Sequence edits in a minibinder against an OmpR/PhoB-type domain

The target is a bacterial OmpR/PhoB-type domain-containing protein, and the starting design is a helical minibinder of 89 residues.

Target sequence: MGTLIIDLDKFEVTAEGAKVELTATEFKILQLLASRRGRVLTRDQILDFLWGTEKAVVDRTVDVHIRNLREKLGAAASLIKNIRGVGYKLEE

Starting design: SEAAIEAEHQRLLRRVERDGERLIRGLPSMTPDEQQAAILRFLDENSNRFYALLVESAPSSAQAARFQAESHAAIQRVLRRVRRVLEAQ

The predicted pose of the binder on its target:
Amino acid sequence: MGTLIIDLDKFEVTAEGAKVELTATEFKILQLLASRRGRVLTRDQILDFLWGTEKAVVDRTVDVHIRNLREKLGAAASLIKNIRGVGYKLEE
Amino acid sequence: SEAAIEAEHQRLLRRVERDGERLIRGLPSMTPDEQQAAILRFLDENSNRFYALLVESAPSSAQAARFQAESHAAIQRVLRRVRRVLEAQ
């Protein structure tokens, strides 16, 4: 299933052998999911990582960012699982 | 150079403050939907500027970690002020 390489030192993502241009928020979400690979993260946990204690100011954007991220990842999007009613996780 | 990368980072931190002041000044004259959009634009634009610096300059791991902590803190300071304005309505 799609190849995904995340270079945390260069802040670069390669999906299916091609570099993918992400927004800052998309990269941060992917970074978080990858740091907790295999674990389900709730929308609230993702918002807390992105915006910290002031997350309530922008509480409804995670699904949009995930959708845009998945569109950019192509076949590697299958690695991002929507766990219905719970949140998201990145498979191995 | 490391000095040029550091100077650009400091410039971006000051930009967050200026953008934040402008955002906060405008909030009372906006509808709730307009406020949400303005806040999201502030976050996206400034987050993307910091991210572009990291991608373009590839700083050391220690410098990158510091830049990320400082940019996060600067944005949080603005968001805290935004929350206080919104709660005062």

The binder meets the target through its second and third helices. On helix 2, I39, L40 and L43 lie against target W51, V57, V58 and T61, while N48, Y51 and L54 cover target F11, T23, A24 and F27. Helix 3 reaches target F11 through Q68 and gathers Q76, L79, R80 and R83 around target E54. All structures and effects described here are computed predictions, not measurements. Each mutant edits the best binder so far, called the incumbent, and is compared with it.

1. Y51Q is predicted to impair binding. Binder Y51 rests against target F11, T23, A24 and F27 and hydrogen-bonds to the F11 backbone, whereas the mutant cannot be placed reliably. Glutamine can still form hydrogen bonds, so the missing ring is the likelier cause.

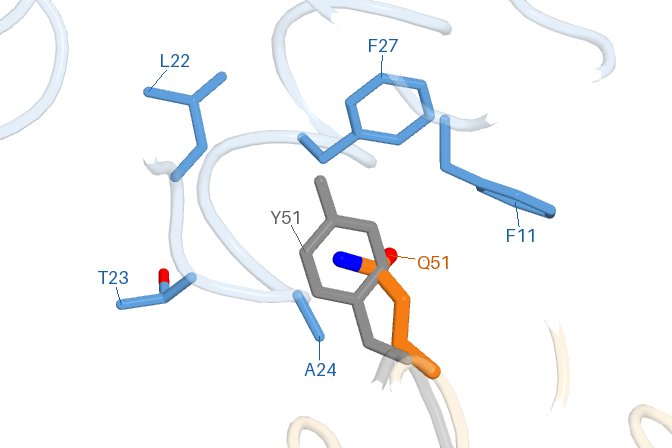
Y51Q beside target F11, T23, A24 and F27, with the old side chain gray, the new one orange and target residues blue. Each close-up shows one of several predicted models, with close polar atoms joined by dashes; the discussion ignores those that don't recur across predictions.

2. I39Y/N48Y is predicted to be strongly deleterious. In the incumbent, I39 touches target V57 and N48 hydrogen-bonds to the backbone of target A24. The mutant's position is uncertain, and either bulky ring could be crowding its site.

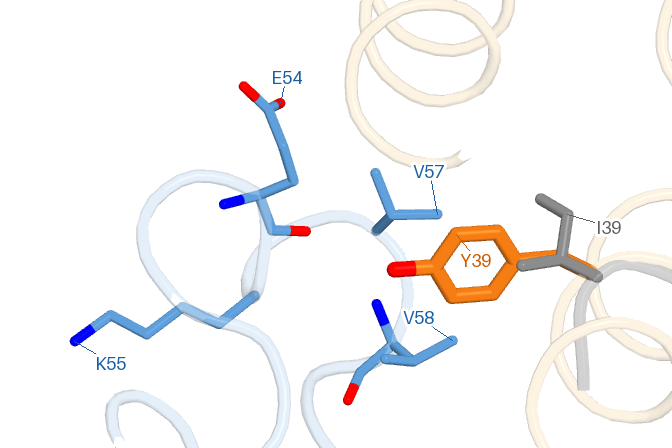
I39Y, overlaid on the earlier pose, near target V57 and V58.

3. With L43G, predicted affinity decreases. Glycine removes the leucine's contact with target W51 and V58, and no dependable binding mode emerges. It probably leaves a hydrophobic gap and may also loosen helix 2.

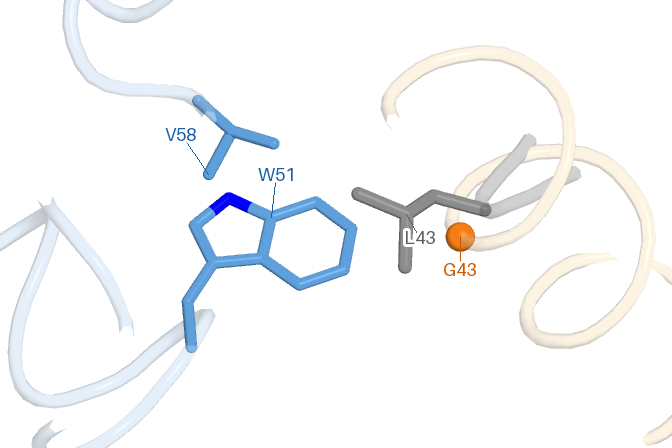
L43G with target W51 and V58.

4. Y51V/Q76R is predicted to impair binding severely. The binder gives up both the ring beside target F11 and the glutamine that bonds to the backbone of target W51. The complex is too uncertain to separate these losses, though the result agrees with a need for a ring at binder position 51.

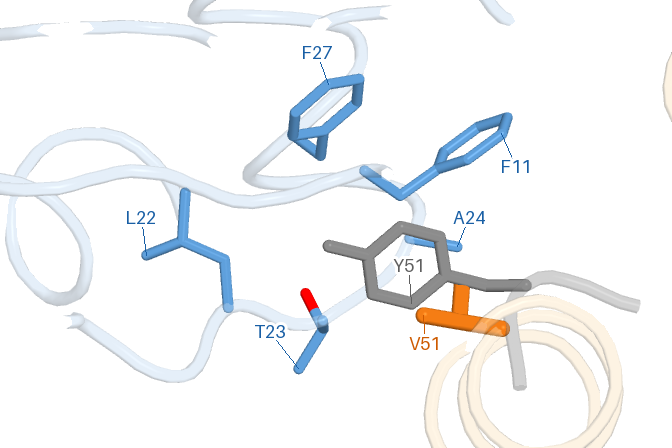
Y51V with target F11, T23, A24 and F27.

5. L79R is predicted to be very harmful. Binder L79 lies against target E54, so arginine might seem a natural partner, yet the mutant finds no convincing placement. A charged group may be hard to accommodate so close to target W51 and V57.

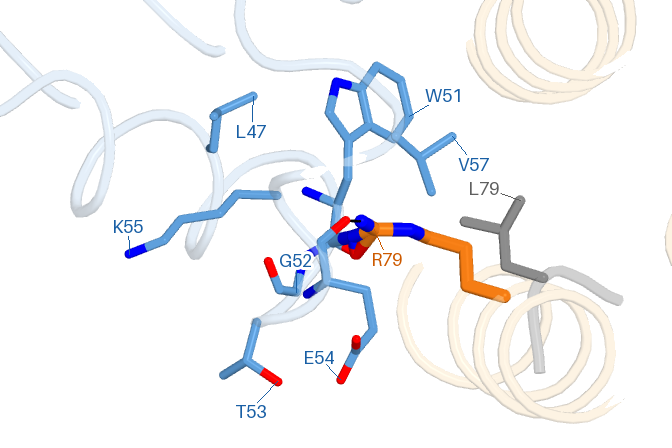
L79R near target W51, E54 and V57.

6. Under N48K/L79R, the modelled interface deteriorates sharply. Lysine replaces the asparagine bonded to target A24, arginine again replaces the leucine at target E54, and the arrangement is unresolved. Since L79R is damaging alone, little can be learned about lysine.

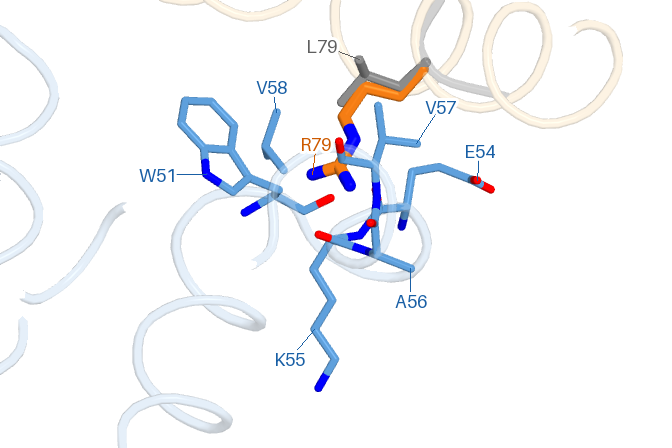
L79R, overlaid on the earlier pose, near target W51, E54 and V57.

7. V55Q/R80Y is predicted to improve binding and becomes the incumbent. Binder V55 only grazes target K10 and F11, but the longer glutamine lies against F11 and hydrogen-bonds to its backbone. Y80 keeps contact with target E54 without the arginine's salt bridge, while binder R83 retains its own bridge but loses packing there. The new hydrogen bond is a plausible source of the gain, although neither edit is tested alone.

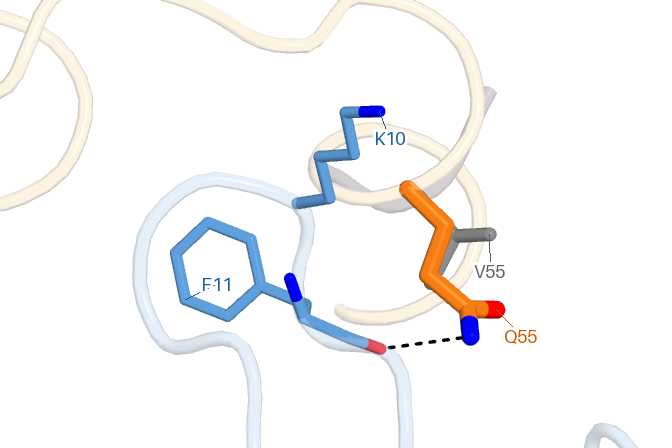
V55Q with target K10 and F11.

8. With S47D/Q55D, predicted affinity decreases steeply, and the binder's placement becomes unreliable. Aspartate at 55 cannot donate the glutamine's hydrogen bond to target F11. At 47, where serine skims target A24 and W51, it may force a charge against a nonpolar surface.

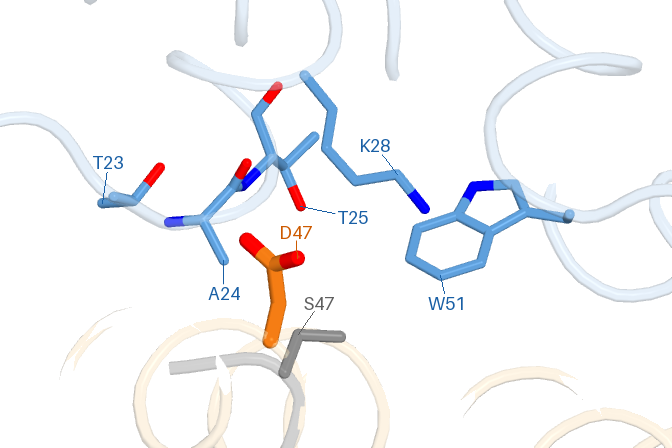
S47D, overlaid on the earlier pose, near target A24, K28 and W51.

9. Y80R/R83Y is predicted to be deleterious. The restored R80 touches target E54 without a salt bridge, and Y83 keeps the contact with target V57 but cannot pair with E54 as R83 does. Binder Q76 also loses contact with E54. Leaving this glutamate without a bridging partner may explain the decline.

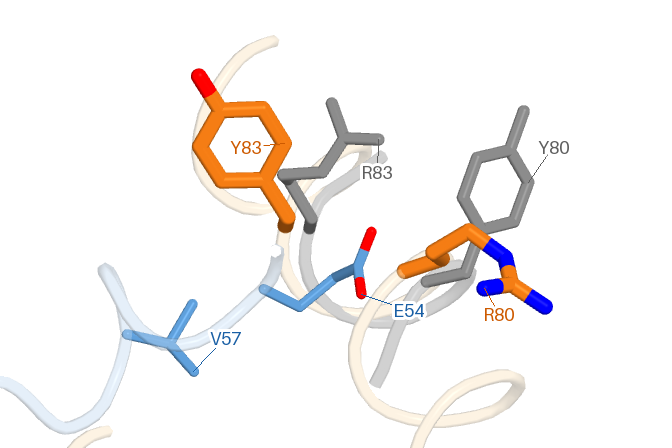
Y80R/R83Y with target E54 and V57.

10. L54M/Q76M is predicted to be neutral, so the incumbent stays. Binder M54 meets target F11 much as leucine does. M76 exchanges hydrogen bonds to target W51 and T53 for packing against W51, and still touches target E54. Those bonds therefore appear replaceable.

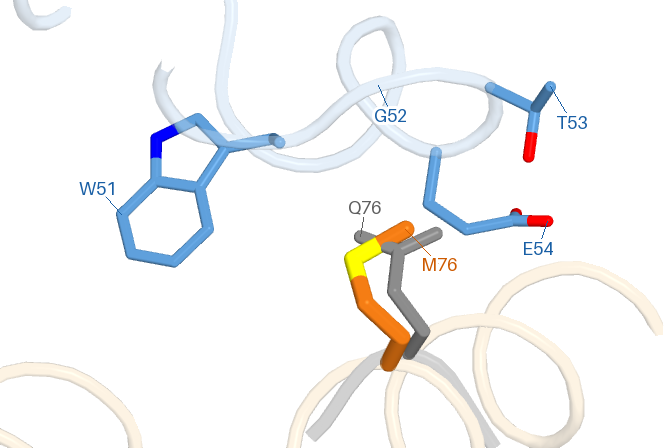
Q76M with target W51, T53 and E54.

11. Q76I is predicted to be beneficial and is carried forward. Isoleucine drops the same hydrogen bonds and the contact with target E54, and settles against target W51. Elsewhere, binder L40 shifts from target T61 to R60, and binder D44 gains a salt bridge with R60. Since methionine also reaches W51, the benefit may reflect the branched side chain's fit or this wider adjustment.

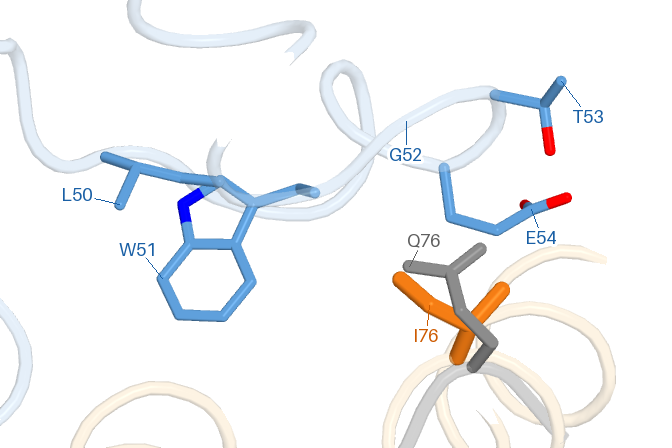
Q76I with target W51, T53 and E54.

12. L40F/L43P is predicted to be harmful. F40 spreads over target V58, R60 and T61, but P43 keeps only target W51 and loses V58. Binder D44 trades its bridge to target R60 for a hydrogen bond to target T25, and binder I75 gains contact with W51, while binder Q36 and V82 lose packing on target D59 and V57, respectively. Proline may distort helix 2, though phenylalanine could share the blame.

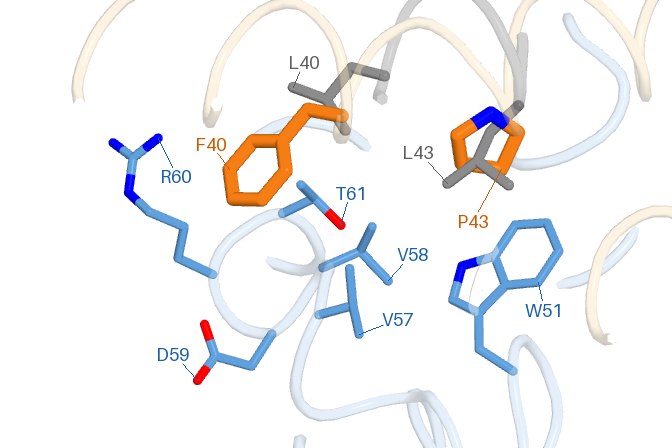
L40F/L43P with target W51, V58, R60 and T61.

13. With L43Y, the modelled interface deteriorates. Tyrosine touches and hydrogen-bonds to target W51 but misses target V58, and binder V82 parts from target V57. Taken with glycine and proline, this suggests that leucine has the shape to span both W51 and V58.

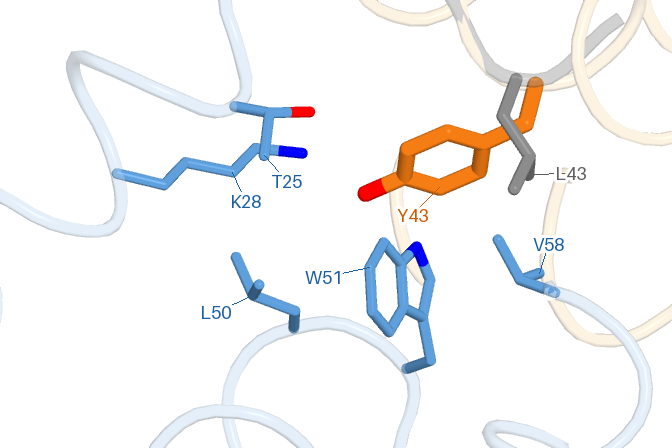
L43Y with target W51 and V58.

14. Q36M/N48G is predicted to impair binding greatly. Binder Q36 hydrogen-bonds to the backbones of target V57 and D59, and N48 to that of target A24; their replacements make only glancing contact. Binder L40 and L79 gain nonpolar contacts, but the D44 bridge to target R60 and the V82 contact with target V57 disappear. The backbone bonds probably help hold helix 2 in register.

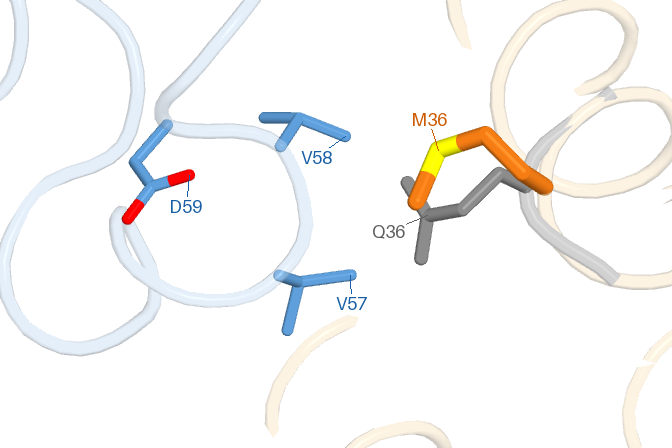
Q36M with target V57, V58 and D59.

15. With L40E/Y51F, predicted affinity increases, and this mutant becomes the incumbent. F51 loses the hydrogen bond to target F11 but keeps all the tyrosine's packing, suggesting that the ring matters more than the hydroxyl. E40 touches target R60 as leucine does and offers a complementary charge, though no salt bridge is modelled. The contacts do not reveal which edit helps.

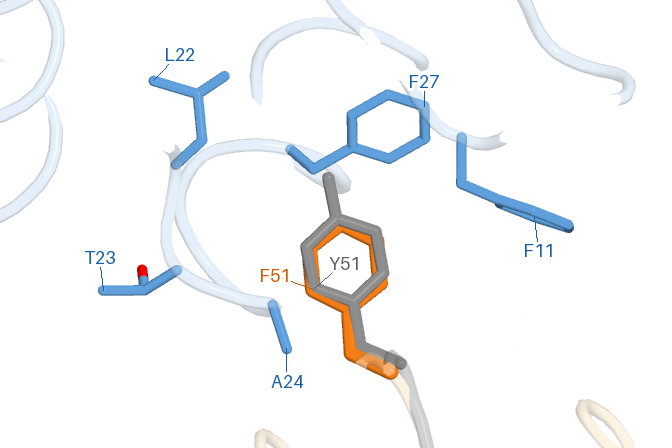
Y51F with target F11, T23, A24 and F27.

16. E40Q/S47V is predicted to be strongly deleterious. Q40 still touches target R60, and V47 presses against target A24 and W51, which serine only brushes. No lost contact explains the drop; removing the charge or crowding position 47 could be responsible.

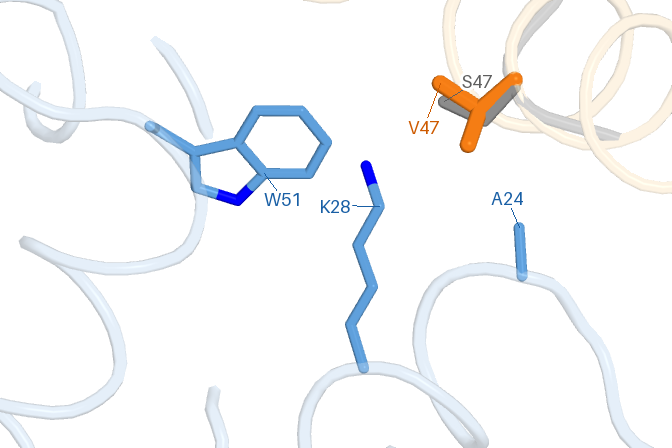
S47V with target A24, K28 and W51.

The best design overall is mutant 15, which carries L40E/Y51F/V55Q/Q76I/R80Y. Its interface is confidently modelled, and it is predicted to bind far better than the starting design.

Final design: SEAAIEAEHQRLLRRVERDGERLIRGLPSMTPDEQQAAIERFLDENSNRFFALLQESAPSSAQAARFQAESHAAIIRVLYRVRRVLEAQ

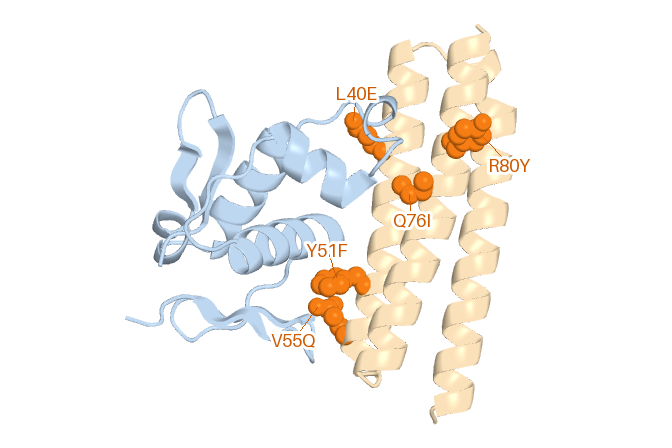
The final complex, with the target pale blue, the binder pale orange and side chains that differ from the start as orange spheres.

Against this target, the predictions favor nonpolar packing at two patches: an aromatic ring at binder position 51 for target F11, T23, A24 and F27, and leucine at 43 with isoleucine at 76 around target W51. Binder I39 and V82 add contact with target V57. Around these patches, amides at binder positions 36, 48 and 55 bond to the target backbone. Binder D44 and E40 face target R60, while R83 pairs with target E54, flanked by L79 and Y80. Several of these preferences rest on paired edits and remain tentative.

The predictions disfavor losing the ring at binder position 51, placing glycine, proline or tyrosine at 43, and placing arginine at 79. Less certainly, they argue against removing the backbone-bonding amides or R83, enlarging I39, and replacing the small serine at 47 with aspartate or valine.